# Side-chain substitutions in a minibinder against Mycoplasmopsis cynos HU

The target was the DNA-binding protein HU from Mycoplasmopsis cynos.

Target sequence: MTKKDFVAQVAEMTEDTLNLSPKQVNEVLETMLFVLKEQLLIEDSVRLSHFGIFSTVVKPQRTIINRFTKQEQVVPQKRIIKYKPSKYLRDLINFK

Starting minibinder: GEEEELSEEDRRALEKARALVFLLHIMADVGPAAFGIEMPEEVMKMLEKLMEKLKSAKTEEAIERVREFAKKLGEAARPWVEKVLEKIEERKKQ

Predicted structure:
Amino acid sequence: MTKKDFVAQVAEMTEDTLNLSPKQVNEVLETMLFVLKEQLLIEDSVRLSHFGIFSTVVKPQRTIINRFTKQEQVVPQKRIIKYKPSKYLRDLINFK
Amino acid sequence: GEEEELSEEDRRALEKARALVFLLHIMADVGPAAFGIEMPEEVMKMLEKLMEKLKSAKTEEAIERVREFAKKLGEAARPWVEKVLEKIEERKKQ
Repeated sequence: MTKKDFVAQVAEMTEDTLNLSPKQVNEVLETMLFVLKEQLLIEDSVRLSHFGIFSTVVKPQRTIINRFTKQEQVVPQKRIIKYKPSKYLRDLINFK
Repeated sequence: GEEEELSEEDRRALEKARALVFLLHIMADVGPAAFGIEMPEEVMKMLEKLMEKLKSAKTEEAIERVREFAKKLGEAARPWVEKVLEKIEERKKQ
């Protein structure tokens, strides 16, 4: 499923209530993704209600002693992105 | 769970209500974060009530109430949804 197909499906499923065009749904989705990306650059986490939590974890640079070479070894700083699904979403995909 | 004898129309009504809940939650996050415009409290309360109705919607009567309530929520949310969309358009024309 492409983003275009997803957007069209959401627009169709909400036609009776919100009557948004696929273009308008896409603009909301793109704006949400833009905000999410910007917040992940400066925040520890971003919560999307009833979807989940996106977070970054910074693993700091550290120096260890390599047991075999006896030399210092630098492990560089690394950022990773984590996603924790909400209970609502986990229950939904298990038909609860 | 009970035995599933829901009509295709009833199953579709539940799916549509879930899609509405999903889209409104996205917009409730986007409006404040992007533009500083909060979803009205009464619309948020209706959204929460629809979620409660969805959890217990197992009979034709309950599903019809979900359908009717989703339409009311859409109508109540529409002025705010249009404001969010207007702000998105304004940003794109900068």

All structures and effects on binding described here were predicted by computation, not measured in a laboratory.

## Trial 1. Positions 16 and 51

The binder received threonine in place of Lys16, which touched the target's Met13 and formed a salt bridge with its Asp16, and glutamine in place of Met51, which lay against target His50 and Tyr88. The variant scored below the starting design, which remained the running best. Thr16 hydrogen-bonded to the Met13 backbone and Gln51 to His50, but the salt bridge and Tyr88 contact disappeared. Losing methionine's nonpolar contact may have contributed.

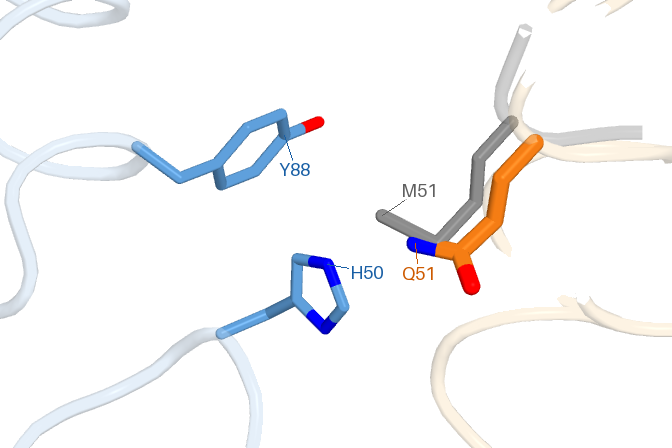
Glutamine in place of Met51 near target His50 and Tyr88, with the old side chain gray, the new one orange and target residues blue. Here and below, any dashes link polar atoms that lie close in one sampled model; the text follows the consensus of the predictions, so the two can differ.

## Trial 2. Positions 29 and 55

This trial put asparagine in place of Asp29, beside target Leu48, and leucine in place of Lys55, which had no lasting contact. The pair scored level with the running best and was dropped. Asn29 hydrogen-bonded to the backbone of target Ser49, and Leu55 reached target Tyr88, Asp91, Leu92 and Phe95. Added contacts alone did not ensure a predicted gain.

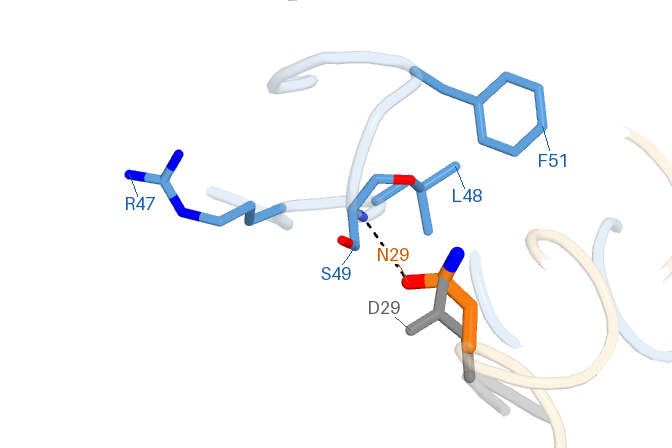
Asparagine in place of Asp29, with target Arg47, Leu48, Ser49 and Phe51.

## Trial 3. Positions 18, 78 and 85

Lysine stood in place of Arg18, and glutamine in place of both Arg78 and Leu85. The original residues, respectively, touched target Leu92, grazed target Thr17 and Leu18, and met target Gln24. The combination was computed to be unfavorable and was discarded. Lys18 lost Leu92, Gln78 hydrogen-bonded to the target's Asn19 backbone, and Gln85 added target Leu20. A polar amide may have suited that leucine poorly, though no substitution was isolated.

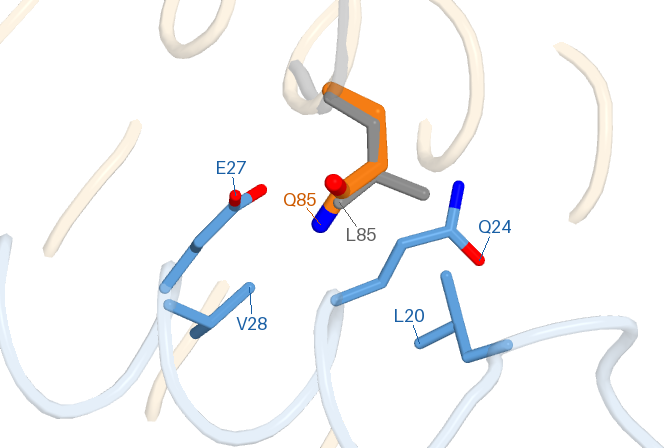
Glutamine in place of Leu85, with target Leu20, Gln24, Glu27 and Val28.

## Trial 4. Positions 16 and 75

The substitutions were glutamate in place of Lys16, the partner of target Met13 and Asp16, and alanine in place of Glu75, which skimmed target Thr17. No predicted difference emerged, so the running best stood. Ala75 remained peripheral, while Glu16 kept Met13 but brought a like charge near Asp16. Tolerance of this reversal suggested that the exposed charge pair mattered little.

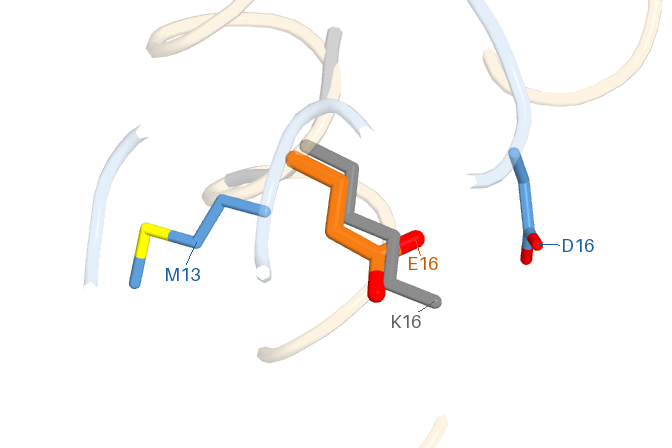
Glutamate in place of Lys16, with target Met13 and Asp16.

## Trial 5. Positions 27, 33 and 55

Phenylalanine was introduced in place of Met27, which touched target Val28, with leucine in place of both Ala33, at the edge of target Val35, and the unengaged Lys55. This design scored above the running best and replaced it. Phe27 spanned target Leu20 and Val28, Leu33 settled against Val35, and Leu55 met target Tyr88 and Asp91. Broader hydrophobic coverage probably helped, although Leu55 had brought no gain in its earlier pairing.

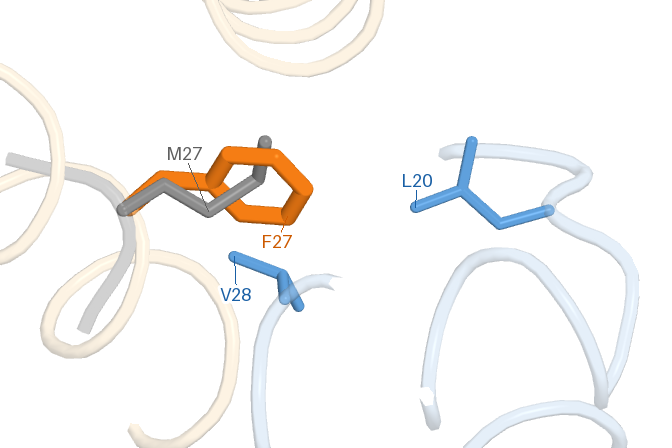
Phenylalanine in place of Met27, with target Leu20 and Val28.

## Trial 6. Positions 22, 23 and 24

The variant carried serine in place of Phe22, alanine in place of Leu23 and lysine in place of Leu24. Between them, the old side chains covered target Phe6, Val10, Thr14, Leu18 and Val25. It scored far below the running best and was rejected. No reliable bound arrangement was predicted, plausibly because small or charged residues could not bury this largely nonpolar surface.

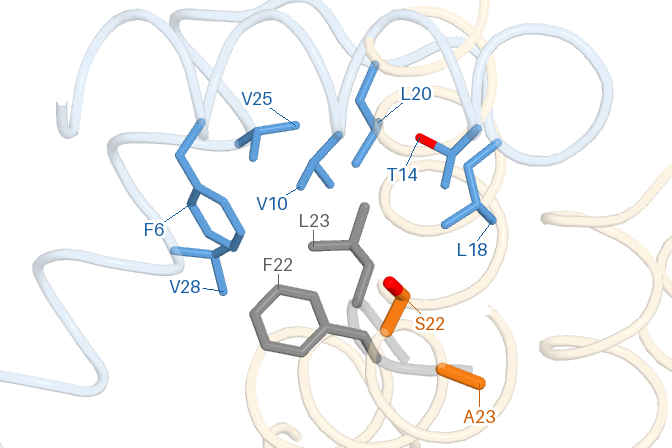
Serine in place of Phe22 and alanine in place of Leu23, overlaid on the earlier pose near target Phe6, Val10, Leu18 and Val25.

## Trial 7. Positions 29, 32 and 55

This trial combined asparagine in place of Asp29 (touching target Met32 and Leu48), arginine in place of Pro32 (without a stable partner) and phenylalanine in place of Leu55 (touching target Tyr88 and Asp91). The set was computed to be favorable and became the running best. Asn29 and Arg32 hydrogen-bonded to the backbones of target Ser49 and Arg47, respectively, while Phe55 kept only Tyr88. Binder Phe22, His25 and Ile26 also gained target Phe51. Closer engagement of this strand region may have outweighed losses elsewhere, including the hydrogen bond from binder His25 to target His50.

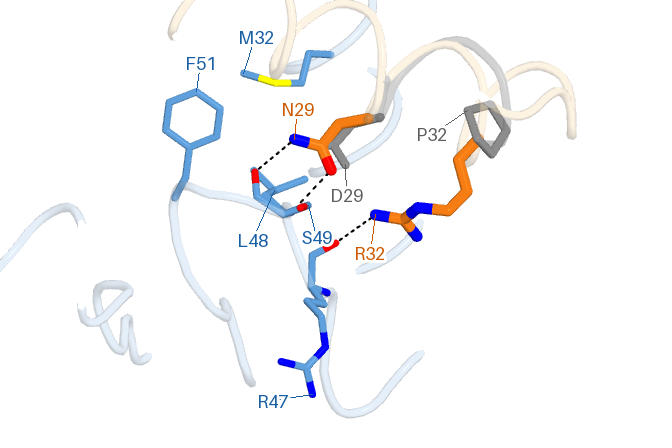
Asparagine in place of Asp29 and arginine in place of Pro32, with target Arg47, Leu48, Ser49 and Phe51.

## Trial 8. Positions 18, 74 and 78

Glutamate was tried in place of Arg18, which brushed target Leu92, with arginine in place of Gly74 and glutamine in place of Arg78, both marginally touching target Thr17 and Leu18. The result was computed to be strongly unfavorable and was not retained. Glu18 was unengaged, Gln78 stayed marginal, and Arg74 pressed against Thr17 and Leu18. The binder's first helix lost contacts with target Met13, Thr17 and Val25, so bulk at the former glycine may have disturbed its seating.

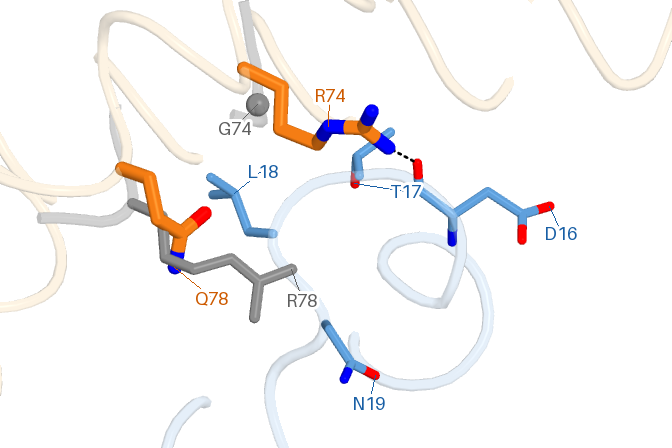
Arginine in place of Gly74 and glutamine in place of Arg78, with the target loop from Asp16 to Asn19.

## Trial 9. Positions 15, 26 and 29

The binder took arginine in place of Glu15, valine in place of Ile26 and aspartate in place of Asn29. On the target, Glu15 had touched Met13, Ile26 had covered Val28, Leu29, Met32 and Phe51, and Asn29 had engaged Leu48 and Ser49. The variant scored on a par with the running best, which was kept. Arg15 loosened from Met13 and Val26 lost Phe51, but Asp29 bonded to both the backbone and side chain of Ser49, perhaps compensating.

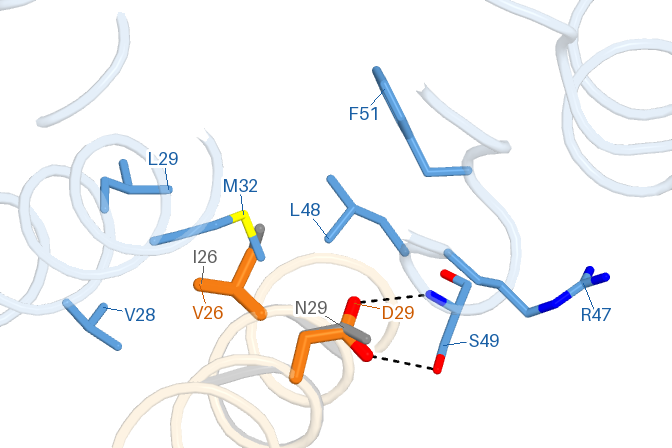
Aspartate in place of Asn29 and valine in place of Ile26, with target Val28, Leu29, Met32, Ser49 and Phe51.

## Trial 10. Positions 25 and 55

Serine went in place of His25, which lay against target His50 and Phe51, and leucine in place of Phe55, which touched target Tyr88. Scoring above the running best, this pair was carried forward. Ser25 kept both neighbors and hydrogen-bonded to His50, while Leu55 reached target Tyr88, Asp91 and Leu92. Binder Arg18, Val21 and Phe22 gained contacts too, suggesting that the smaller side chains together allowed a closer fit.

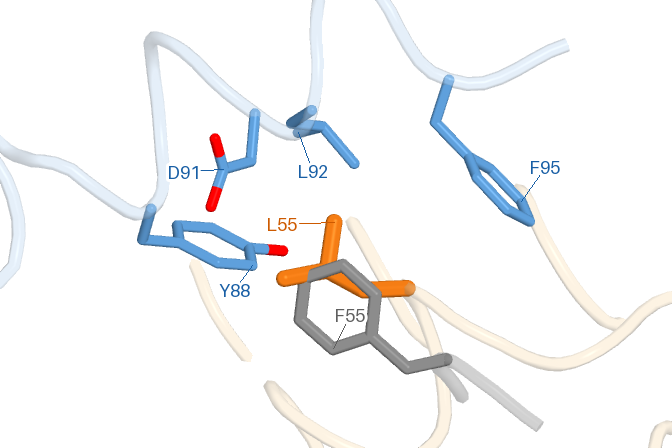
Leucine in place of Phe55, with target Tyr88, Asp91, Leu92 and Phe95.

## Trial 11. Positions 20 and 30

Proline was substituted in place of binder Leu20, next to target Thr17 and Leu18, and isoleucine in place of Val30, next to target Val28, Thr31 and Met32. The predicted effect was neutral, and neither was adopted. Ile30 preserved valine's contacts and Pro20 added target Thr14, while the salt bridge to target Asp16 was lost. The contacts did not explain why proline, usually disruptive within a helix, was tolerated.

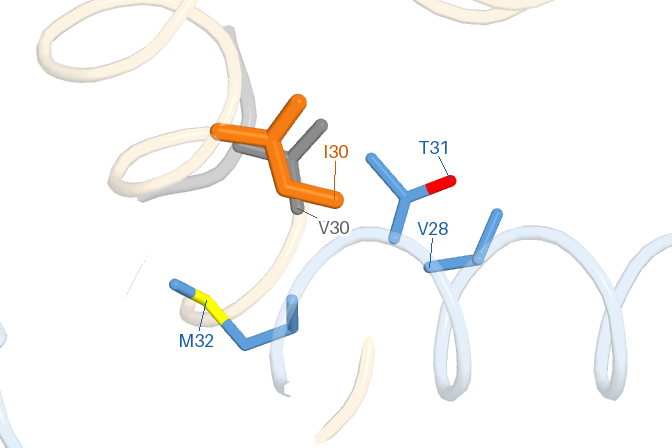
Isoleucine in place of Val30, with target Val28, Thr31 and Met32.

## Trial 12. Positions 23, 25 and 32

The design had phenylalanine in place of Leu23, methionine in place of Ser25 and tyrosine in place of Arg32. Leu23 had nestled among target Val10, Thr14, Leu18 and Val25, while Ser25 and Arg32 had hydrogen-bonded to target His50 and the Arg47 backbone. It fell far below the running best in score and was abandoned. Both hydrogen bonds vanished, and Phe23 shifted toward target Leu20, Val28 and Leu29. Binder Ile26 and Val30 lost Val28, consistent with crowding by the ring.

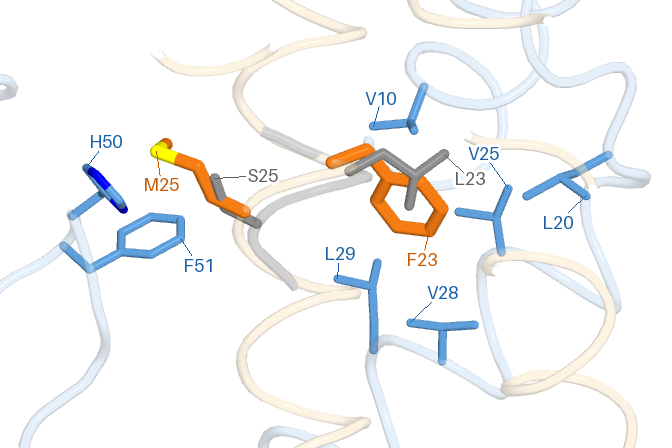
Phenylalanine in place of Leu23 and methionine in place of Ser25, with target Val10, Val25, Val28, His50 and Phe51.

## Trial 13. Positions 16, 32 and 92

This trial used serine in place of Lys16, lysine in place of Arg32 and arginine in place of Lys92, whose polar partners had been target Asp16, the Arg47 backbone and Glu27, respectively. The score was essentially unchanged, as was the running best. Ser16 hydrogen-bonded to the target's Met13 backbone, Lys32 disengaged, and Arg92 kept the Glu27 salt bridge while approaching target Lys23. Neither lost polar interaction appeared essential.

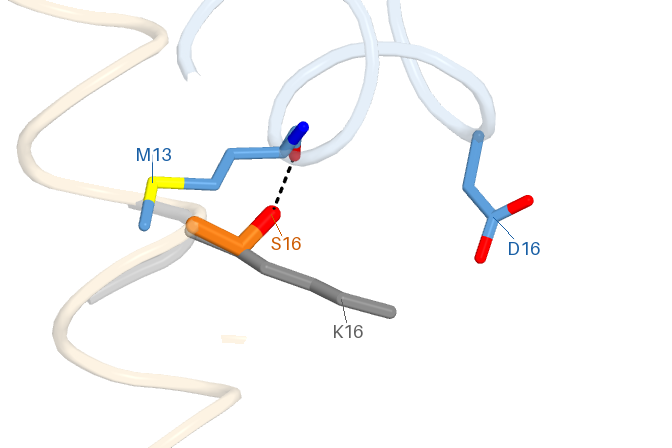
Serine in place of Lys16, with target Met13 and Asp16.

## Trial 14. Positions 4, 54 and 78

Alanine appeared in place of the unengaged Glu4, isoleucine in place of Leu54, which grazed target Tyr88 and Phe95, and lysine in place of Arg78, which hydrogen-bonded to the target's Thr17 backbone. These scored alongside the running best and were set aside. Ala4 stayed free, Ile54 remained peripheral, and Lys78 bonded to the backbone of target Leu18 instead, apparently an equivalent exchange.

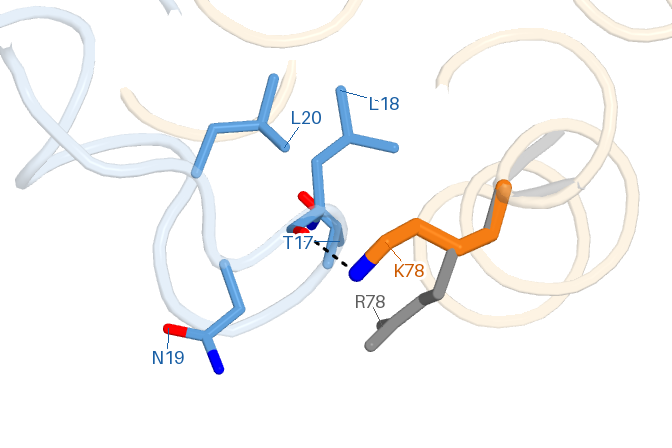
Lysine in place of Arg78, with target Thr17, Leu18, Asn19 and Leu20.

## Trial 15. Positions 18 and 22

The binder was given asparagine in place of Arg18, a neighbor of target Leu92, and methionine in place of Phe22, which contacted target Phe6, Val10 and Phe51. The pair was computed to be neither favorable nor unfavorable, leaving the running best intact. Asn18 made only glancing contacts, but Met22 retained both target phenylalanines. Hydrophobic bulk therefore seemed sufficient there without an aromatic ring.

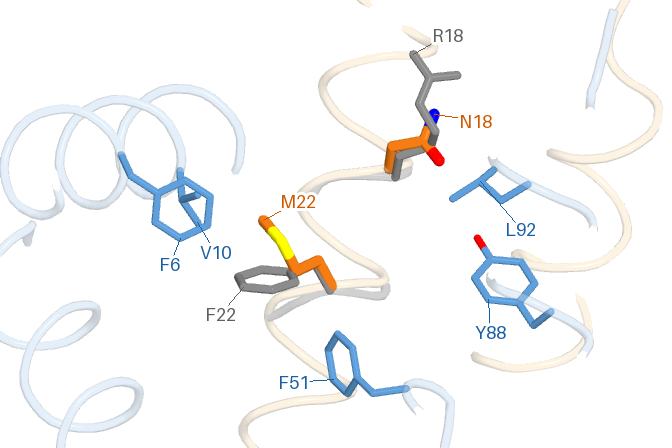
Methionine in place of Phe22 and asparagine in place of Arg18, with target Phe6, Val10, Phe51 and Leu92.

## Trial 16. Positions 18, 19 and 78

Lysine in place of Arg18, aspartate in place of Ala19 and tryptophan in place of Arg78 altered the contacts with target Leu92, Met13 and the Thr17 backbone, respectively. The variant scored no differently and was not kept. Lys18 and Asp19 retained their partners, while Trp78 lay against target Leu18 and Leu20. Nonpolar contact may have offset the lost hydrogen bond.

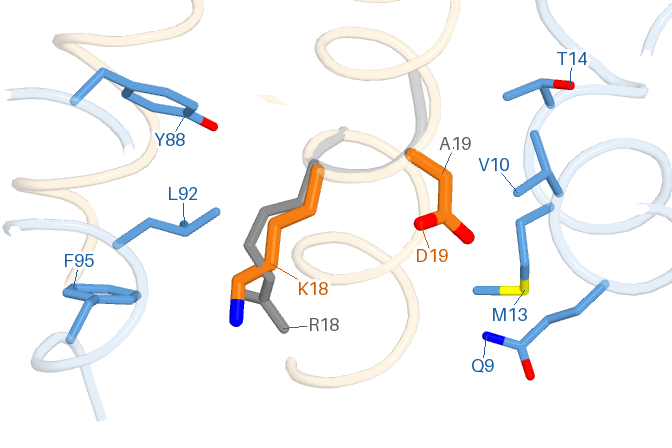
Aspartate in place of Ala19 and lysine in place of Arg18, with target Val10, Met13, Thr14 and Leu92.

## Trial 17. Positions 10, 27 and 44

The substitutions were glutamate in place of the unengaged Asp10, methionine in place of Phe27, which spanned target Leu20 and Val28, and lysine in place of Met44, which touched target His50. Their score roughly matched the running best, which stayed. Glu10 and Lys44 had no lasting contacts, and Met27 held only Val28. The ring at position 27 was thus probably dispensable in this background.

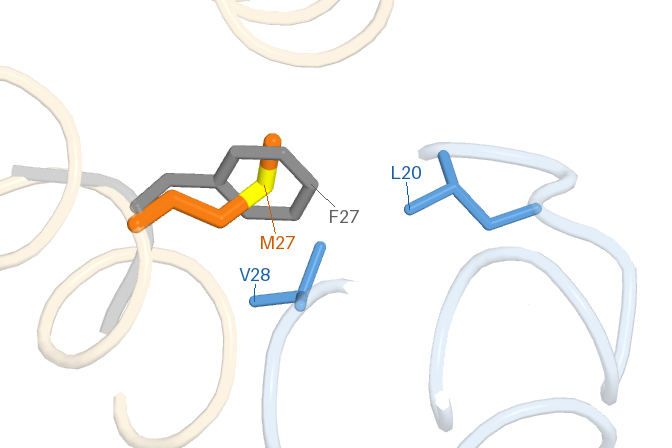
Methionine in place of Phe27, with target Leu20 and Val28.

## Trial 18. Positions 27, 29 and 58

Glycine was set in place of Phe27, arginine in place of Asn29 and methionine in place of Lys58. The old residues had met target Leu20 and Val28, Leu48 and Ser49, and Phe95, respectively. The combination was computed to be highly unfavorable and was discarded. The complex could not be modelled with confidence. Glycine may have removed needed packing and weakened the helix, while arginine may have been too long beside Ser49.

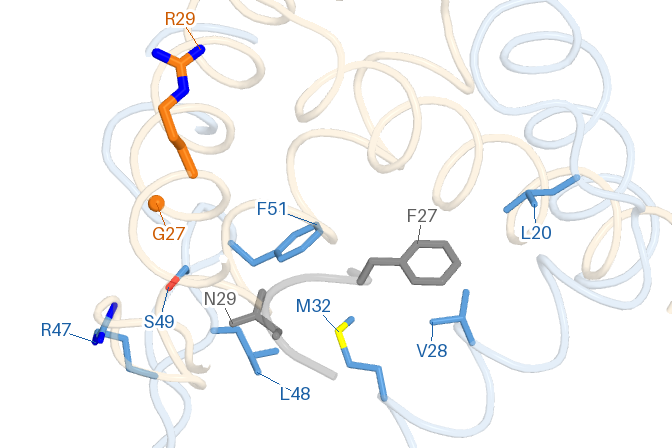
Glycine in place of Phe27 and arginine in place of Asn29, overlaid on the earlier pose near target Leu20, Val28, Leu48 and Ser49.

## The resulting design and the target's preferences

The best design overall came from trial 10. It differed from the start at Ser25, Phe27, Asn29, Arg32, Leu33 and Leu55, and scored far above it, with a confidently predicted interface.

Final sequence: GEEEELSEEDRRALEKARALVFLLSIFANVGRLAFGIEMPEEVMKMLEKLMEKLLSAKTEEAIERVREFAKKLGEAARPWVEKVLEKIEERKKQ

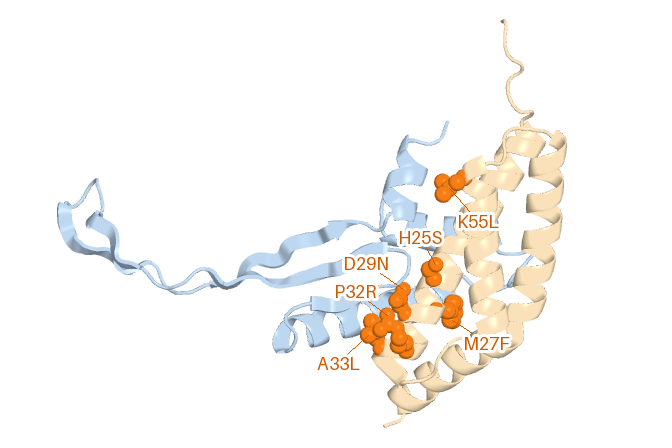
The final complex, with the target pale blue, the binder pale orange and side chains differing from the start as orange spheres.

The predictions favored a hydrophobic face on the binder's first helix, covering the target from Phe6 and Val10 through Leu18 to Val28, Met32 and Val35. That face held phenylalanine or methionine at positions 22 and 27, leucine at 23, 24 and 33, and isoleucine or valine at 26 and 30. Beside target Ser49 and His50, they favored compact polar residues: serine at binder position 25 and asparagine or aspartate at 29. Binder Met51 and Leu55 supplied nonpolar contact with target Tyr88, whereas the charged residues at binder positions 16, 18, 32 and 78 were replaceable in some combinations.

Because substitutions came in groups, individual preferences remained inferences. The computed results argued most strongly against combinations that stripped hydrophobic side chains from binder positions 22 to 24 or 27, or that introduced bulky ones at 23, 25, 29 or 74.